# Nanobody mutations against a Pseudonocardiales antibiotic biosynthesis monooxygenase

A helical histidine, surrounded by leucine, proline and alanine, marks the site studied here on the antibiotic biosynthesis monooxygenase from Pseudonocardiales. Arginines and a glutamate add charge to this otherwise largely nonpolar patch.

Target sequence: MLLVCRFSVSPDDVPRFTDRAARALELLAAQPGCRGGEAGRAIEAPEQWVLTVRFDSVDAYRRALGPFPVREHVHPLLAEADTSTESTHETLLSVTPGGSAARHPSLLT

Starting nanobody: QLQLVESGGGLVQAGGSMRLSCAASRNITDYLAGWHRQAPGKQRELVAKIYGSFTEYADSVKGRFTISRDNTKNTVYLQMNSLKVEDTAVYYCAAYEFILIVRYWGQGTQVTVSS

Co-folded model of the target and the binder:
Amino acid sequence: MLLVCRFSVSPDDVPRFTDRAARALELLAAQPGCRGGEAGRAIEAPEQWVLTVRFDSVDAYRRALGPFPVREHVHPLLAEADTSTESTHETLLSVTPGGSAARHPSLLT
Amino acid sequence: QLQLVESGGGLVQAGGSMRLSCAASRNITDYLAGWHRQAPGKQRELVAKIYGSFTEYADSVKGRFTISRDNTKNTVYLQMNSLKVEDTAVYYCAAYEFILIVRYWGQGTQVTVSS
């Protein structure tokens, strides 16, 4: 499962946003079934940010949202994400360095 | 199980105002809540969302619509001012149990804006 959240961050808010994103990523990465994540900024549109997190499954994502530290520090940040596009995705293909493409079954079809 | 019931829709003249209400069957204080709308022949779109003190709006309604909530009444509101014919749609209340996954929808309330 891929979490892809998009944010519009004004230059004045970057330090605060970056601190919130770092804490959110650390809390999520400590959860069972989280495979890590990253936050980045669009190279040609510096107010456009993305937060990405990988989970073993949708159920791993749902369980990761339950602990009190996650509810306190992660949920408020995710609530600010742009929801004009979908943020939660099934992982259907993956490749690790030096490996072949792994295909994953869909739970939606 | 959570139930959401919208009310306050109807017919309104362009430039007019209307307030929608969404009554929840239990406490939704910790939920991200939102209003969506679906015009004939179009996809359902987010209008506004609220989480704690955080609010956000679709560009098409900014400055005209205000989302609010009364957690003591388990109710979410959408105040709609300066209504346009383009605002004609069925309006749905939504609650997100898993912050970015909507789990609960109301049945919808029709809003019709006449010129």
């Amino acid at each position: 499962m891929l979490l892809v959240c998009r944010f519009s961050v004004s230059p004045d808010d970057v330090p605060r946003f970056t601190d919130r994103a770092a804490r959110a990523l650390e809390l999520l990465a400590a959860q069972p079934g989280c495979r890590g994540g990253e936050a980045g900024r669009a190279i040609e549109a510096p107010e456009q940010w993305v937060l990405t997190v990988r989970f073993d499954s949708v159920d791993a994502y749902r369980r990761a949202l339950g602990p009190f530290p996650v509810r306190e520090h992660v949920h408020p940040l995710l609530a600010e994400a742009d929801t004009s596009t979908e943020s939660t995705h099934e992982t259907l293909l993956s490749v690790t360095p030096g490996g072949s493409a792994a295909r994953h079954p869909s739970l939606l079809t | 199980q959570l139930q959401l019931v919208e009310s306050g829709g109807g017919l309104v003249q362009a430039g007019g105002s209307m307030r929608l209400s969404c009554a929840a069957s239990r406490n939704i204080t910790d939920y991200l809540a939102g209003w969506h709308r679906q015009a004939p022949g179009k996809q359902r779109e987010l209008v506004a969302k609220i989480y704690g003190s955080f609010t956000e709006y679709a560009d098409s309604v900014k400055g005209r619509f205000t989302i609010s909530r009364d957690n003591t009444k388990n109710t979410v509101y959408l105040q709609m001012n300066s209504l346009k014919v383009e605002d004609t749609a069925v309006y749905y209340c939504a609650a997100y149990e898993f912050i970015l996954i909507v789990r609960y929808w109301g049945q919808g309330t029709q809003v019709t804006v006449s010129s």

All structures and binding verdicts here come from computation, not experiment. Residues are numbered sequentially along each chain, without an antibody numbering scheme.

In the starting model, the nanobody's CDR2 meets the target from His75 to Ala81, where a helix runs into a loop. CDR3 shares that helix and extends to target Tyr61, Arg62, Leu65, Ser87 and Thr88. Each candidate is made from, and compared with, the working design, meaning the best one so far.

1. Lys49Tyr replaces a CDR2 lysine that hydrogen-bonds to the backbone of target Ala79 and Ala81. The candidate is predicted to bind far worse and is dropped. It cannot be placed reliably on the target. Lysine's flexible, positively charged side chain probably suits exposed carbonyls at the end of the helix in a way that a rigid phenol cannot.

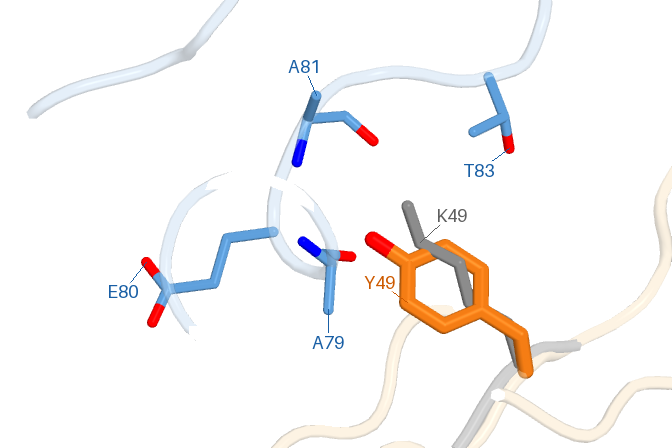
Lys49Tyr overlaid on the working design's pose, with the old side chain in gray, the new one in orange, and target Ala79, Glu80, Ala81 and Thr83 in blue. These views use one predicted model apiece and draw its polar contacts as dashes; the description keeps to bonds found in a majority of the models.

2. Glu56Asp shortens a CDR2 acid that grazes target Glu80 and Ala81. Predicted affinity is essentially unchanged, and the working design keeps Glu56. The aspartate makes no lasting contact, which suggests that the original light touch contributes little.

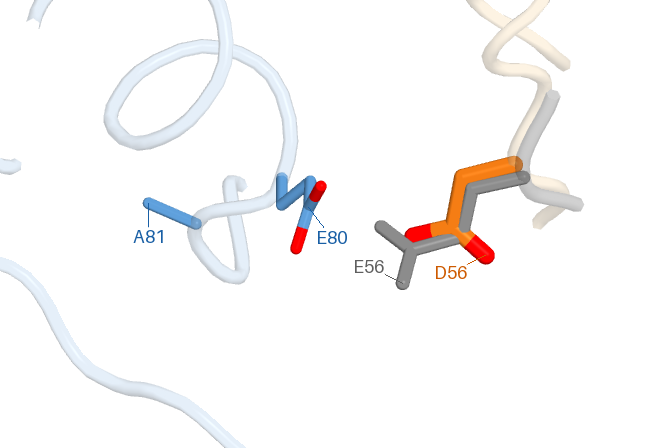
Glu56Asp beside target Glu80 and Ala81.

3. Tyr51Leu removes a CDR2 ring that rests against target His75, Pro76 and Ala79. The modelled interface deteriorates sharply, so tyrosine stays. Leucine still meets His75 and Ala79 but misses Pro76, and binder Ile99 also loses Ala79. A broad aromatic face likely covers this stretch of helix better than a branched aliphatic group does.

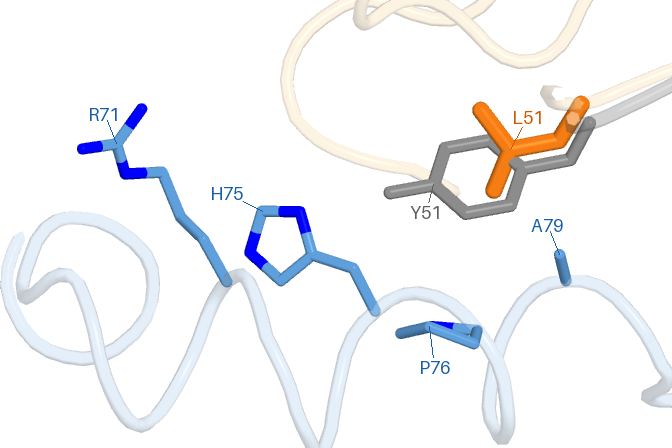
Tyr51Leu with target Arg71, His75, Pro76 and Ala79.

4. Ile99Leu moves the branch point of a CDR3 side chain touching target Leu65, His75, Leu78 and Ala79. The candidate is predicted to bind about as well and is not adopted. Leucine retains His75 and Leu78, while binder Tyr51 gains a hydrogen bond to His75. That bond may offset the reduced packing.

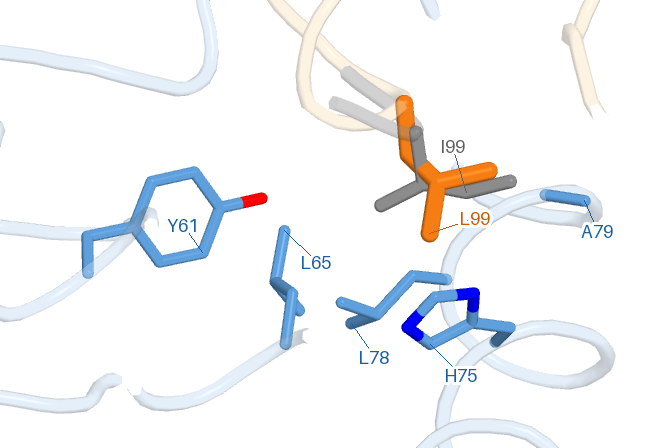
Ile99Leu among target Tyr61, Leu65, His75, Leu78 and Ala79.

5. Phe54Ile exchanges the CDR2 ring lying on target Ala79 and Glu80 for a branched side chain. Predicted affinity falls steeply, and the mutation is discarded. Isoleucine touches target Pro76 instead. Elsewhere, binder Leu32 reaches Ala79, and binder Tyr51 and the Ile99 backbone hydrogen-bond to target His75 and Tyr61, respectively. These gains apparently cannot replace the ring's coverage of the helix end.

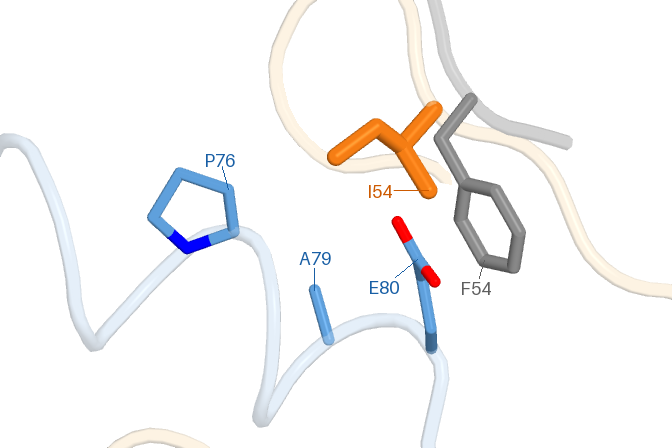
Phe54Ile with target Pro76, Ala79 and Glu80.

6. Glu56Tyr puts a large ring where glutamate brushes target Glu80 and Ala81. The mutation is expected to hurt and is not kept. Tyrosine finds no stable partner. Binder Tyr51 and the backbones of Ile99 and Leu100 gain hydrogen bonds, but Leu100 loses its packing against target Leu78, as does Ile101 against target Thr88. The cost may therefore lie in altered CDR3 seating.

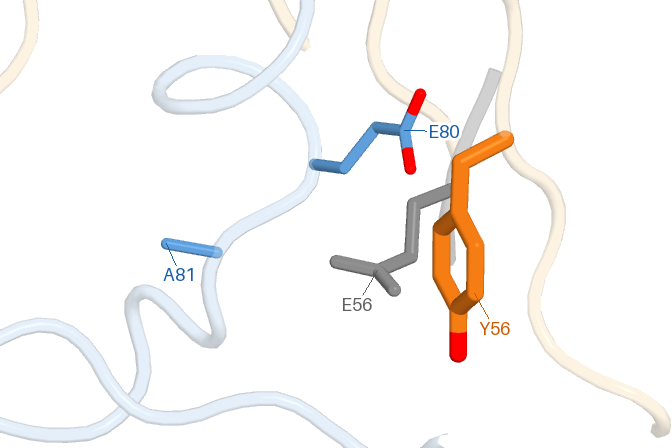
Glu56Tyr beside target Glu80 and Ala81.

7. Tyr51Ser trades the ring covering target His75, Pro76 and Ala79 for a small polar side chain. The candidate is predicted to bind much worse and is set aside. No dependable binding arrangement emerges. Serine retains a hydroxyl but presumably lacks the reach and surface needed here.

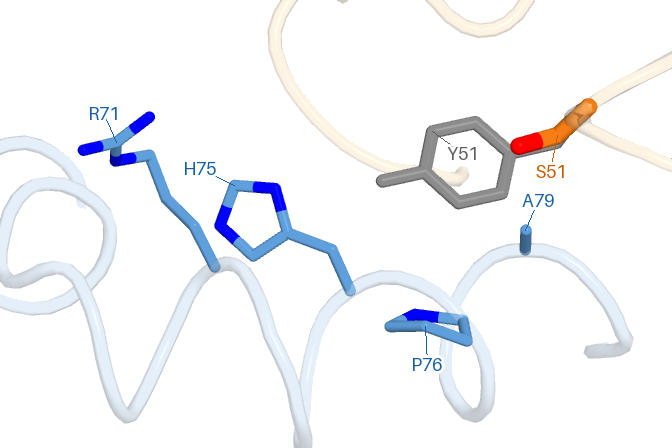
Tyr51Ser overlaid on the working design's pose, with target Arg71, His75, Pro76 and Ala79.

8. Tyr31Leu and Ala33Val together alter CDR1 positions that have no sustained contact with the target. Predicted affinity rises, and this candidate becomes the working design. Neither new residue engages the target, so contacts do not explain the gain. A change in loop shape or internal packing is possible, and neither mutation can be credited alone.

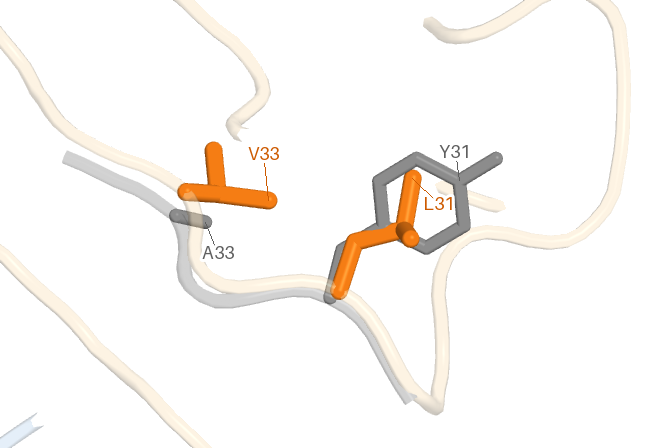
Tyr31Leu and Ala33Val, with no target residue near enough to draw.

9. Glu97Ser removes a CDR3 negative charge that has no regular partner on the target. The modelled interface improves, and the mutation is carried forward. Serine also stays off the target, but its neighbours rearrange. Binder Phe98 moves from target Arg62 to His75 and Leu78, binder Ile99 releases Leu78 and Ala79, and binder Leu32 picks up Ala79. The smaller, neutral residue may let the loop settle its phenyl ring against the helix.

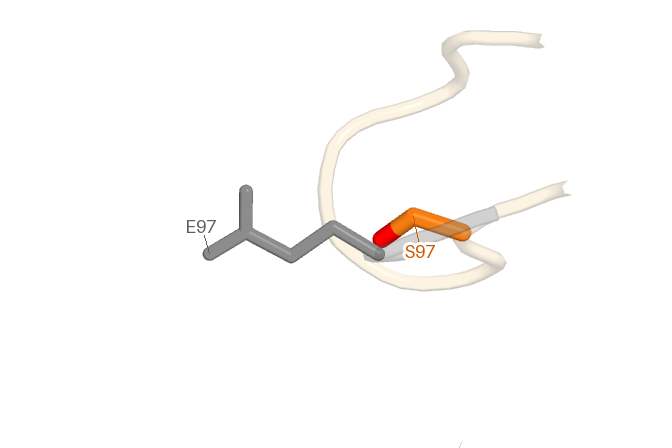
Glu97Ser, with no target residue near enough to draw.

10. Phe98Met replaces the CDR3 residue that now lies against target His75, Leu78 and Ala79 and makes a backbone hydrogen bond with Tyr61. Predicted affinity falls, so phenylalanine stays. Methionine sits on target Arg62 and Leu65, while binder Ile99 returns to Leu78 and Ala79. Binder Leu32 loses Ala79, and binder Leu100 loses its backbone bond to Arg62. The phenyl ring seems to support a loop arrangement that a flexible chain does not.

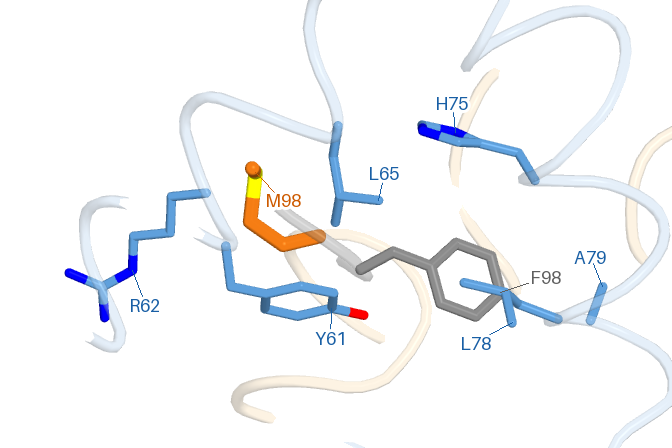
Phe98Met with target Tyr61, Arg62, Leu65, His75, Leu78 and Ala79.

11. Lys49Met and Glu56Tyr come together in CDR2. The lysine bonds to the backbone of target Ala79 and Ala81 and now also leans on Thr83, while the glutamate skims Glu80. The pair is expected to hurt severely and is dropped. The model gives no trustworthy placement. Methionine's lack of an ammonium group is a plausible cause, though this candidate does not separate the two mutations.

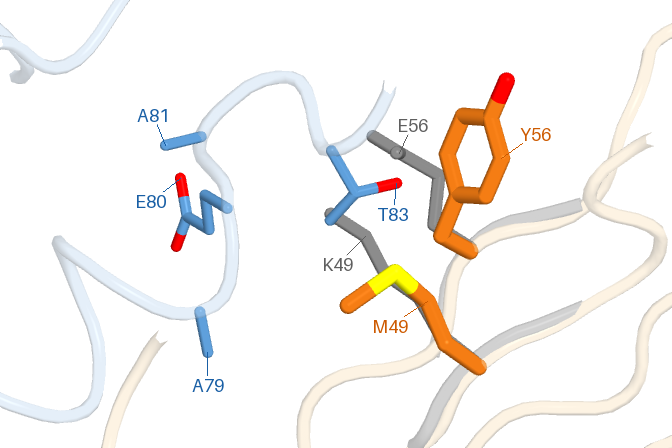
Lys49Met and Glu56Tyr overlaid on the working design's pose, with target Ala79, Glu80, Ala81 and Thr83.

12. Tyr51Leu is tried on the updated working design, where tyrosine still covers target His75, Pro76 and Ala79. The candidate is predicted to bind far worse and is rejected. This time its position on the target is uncertain. The adopted CDR1 and CDR3 mutations do not appear to ease the dependence on this ring.

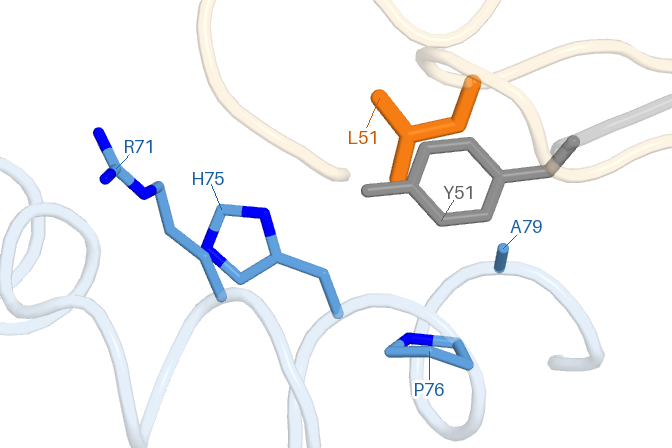
Tyr51Leu near target Arg71, His75, Pro76 and Ala79.

13. Leu31Val and Ser97Asp shorten a CDR1 side chain and put an acid in CDR3, at positions without steady target contact. The modelled interface deteriorates, and neither is kept. The new residues also lack partners, but binder Phe98 leaves target His75, Leu78 and Ala79 for Arg62, while binder Ile99 and Leu100 take up Leu78. This resembles the arrangement with Glu97, hinting that an acid here displaces the ring, although the valine may contribute.

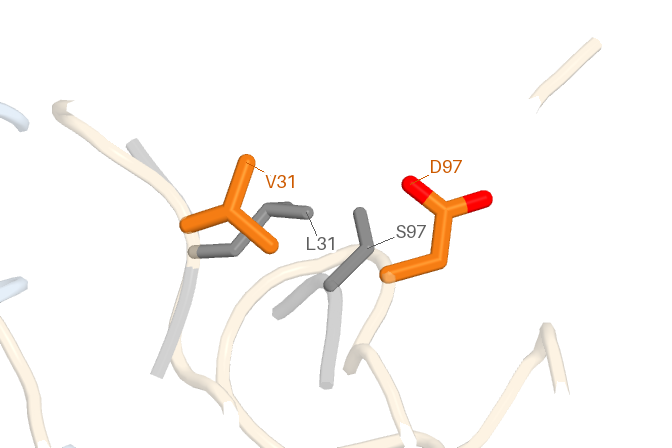
Leu31Val and Ser97Asp, with no target residue near enough to draw.

14. Tyr51Ile substitutes a beta-branched side chain for the ring on target His75, Pro76 and Ala79. Predicted affinity falls sharply, and tyrosine remains. No convincing complex forms in the model. Taken with leucine and serine, this suggests that neither hydrophobicity nor a hydroxyl is enough without tyrosine's size and flat shape.

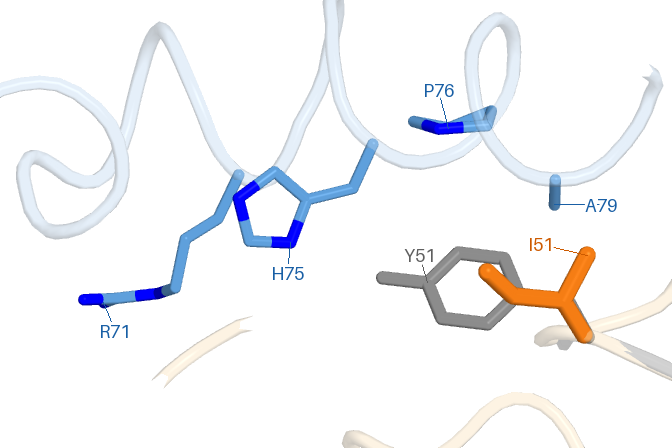
Tyr51Ile overlaid on the working design's pose, with target Arg71, His75, Pro76 and Ala79.

15. Lys49Leu replaces the lysine that touches target Thr83 and bonds to the Ala79 and Ala81 backbone. The mutation is expected to hurt greatly and is discarded. The nanobody has no well-defined placement. Like tyrosine and methionine, leucine cannot offer a charged donor to backbone carbonyls, which is the likely common problem.

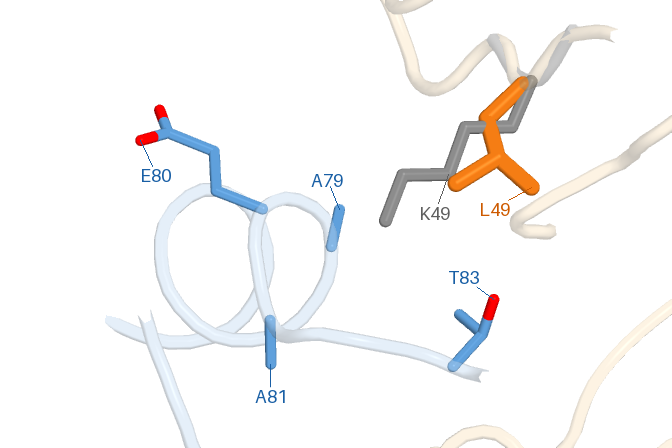
Lys49Leu overlaid on the working design's pose, with target Ala79, Glu80, Ala81 and Thr83.

16. Phe98Tyr adds a hydroxyl to the ring seated on target His75, Leu78 and Ala79. The candidate is predicted to bind worse and is not retained. Tyrosine moves to target Arg62, and binder Leu100 loses its backbone bond there. Binder Ile99 takes over target Leu78, Ala79 and the backbone bond to Tyr61. The hydroxyl probably fits poorly in the mostly nonpolar spot that phenylalanine occupies.

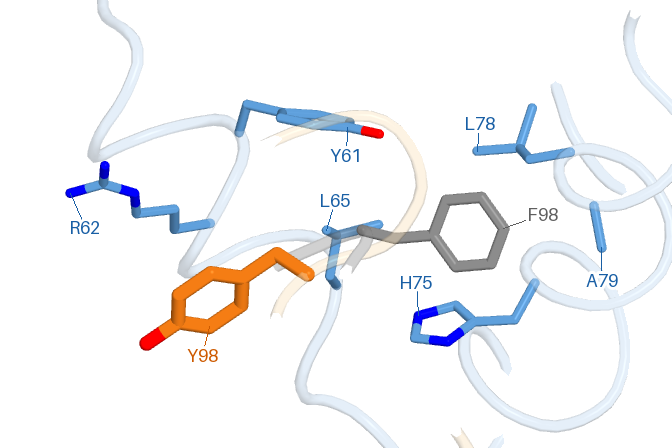
Phe98Tyr with target Tyr61, Arg62, Leu65, His75, Leu78 and Ala79.

17. Leu32Val shortens the CDR1 side chain touching target Ala79. Predicted affinity falls, and leucine stays. Valine still reaches Ala79, and binder Ile99 gains a backbone hydrogen bond to target Arg62, so the contacts do not account for the decline. Leucine may simply fill the space more closely.

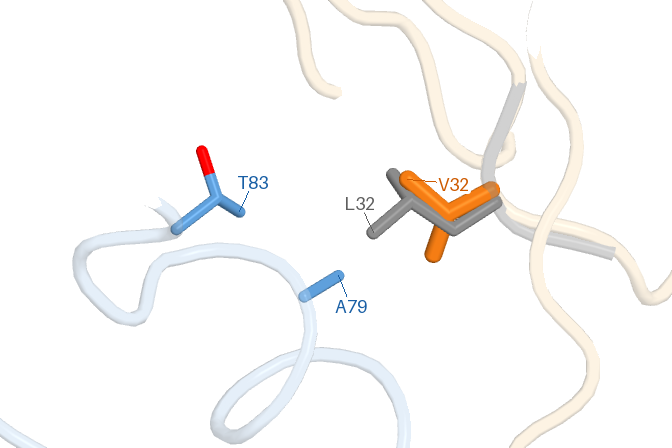
Leu32Val with target Ala79 and Thr83.

18. Val102Thr swaps a methyl for a hydroxyl at a CDR3 position with no persistent target contact. The candidate is predicted to bind better and becomes the working design. Threonine makes no lasting contact either, leaving the gain unexplained at the interface. A polar group of similar shape might suit the loop or its exposure to solvent.

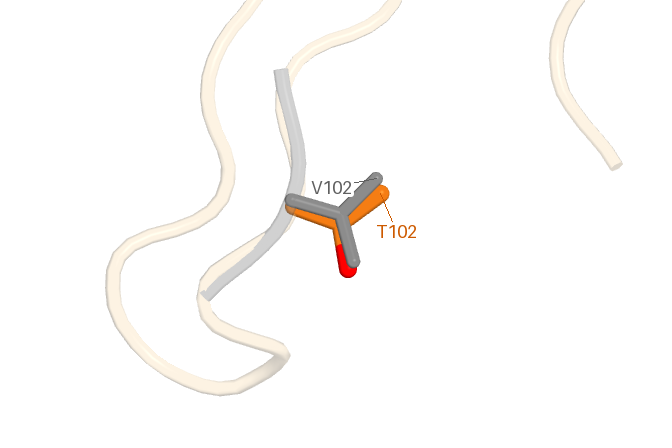
Val102Thr, with no target residue near enough to draw.

## Final design

Candidate 18 is the best overall. It carries Tyr31Leu, Ala33Val, Glu97Ser and Val102Thr and is predicted to bind far better than the starting nanobody, with a confidently modelled interface.

Final sequence: QLQLVESGGGLVQAGGSMRLSCAASRNITDLLVGWHRQAPGKQRELVAKIYGSFTEYADSVKGRFTISRDNTKNTVYLQMNSLKVEDTAVYYCAAYSFILITRYWGQGTQVTVSS

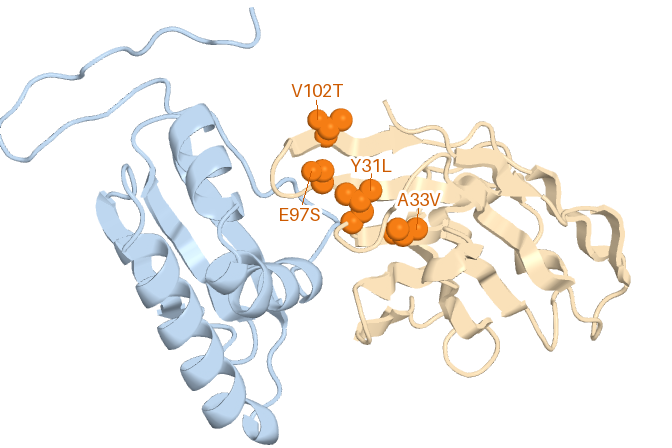
The whole final complex, with the target in pale blue, the nanobody in pale orange, and the side chains changed by Tyr31Leu, Ala33Val, Glu97Ser and Val102Thr as orange spheres.

## What this target wants from a binder

The predictions favor covering the target helix around His75 and Ala79 while donating hydrogen bonds to the backbone at its end. CDR2 does this with the charged tip of Lys49 and the aromatic rings of Tyr51 and Phe54. Every candidate that replaces one of them shows a large predicted loss.

In CDR3, the models prefer a plain phenyl ring at position 98 against target His75, Leu78 and Ala79, and accept isoleucine or leucine at 99. In CDR1, leucine is favored over valine at 32. The final model also has binder Asp30 in a salt bridge with target Arg71, binder Leu100 backbone-bonded to target Arg62, and binder Ile101 against target Tyr61 and Thr88, though no mutation tests these positions.

All predicted gains come from binder positions without steady target contact: Leu31 with Val33, and the small, neutral, polar Ser97 and Thr102. The predictions therefore favor preserving the CDR2 anchors and tuning residues beside the contacts, while avoiding methionine or tyrosine at 98, tyrosine at 56 and probably an acid at 97.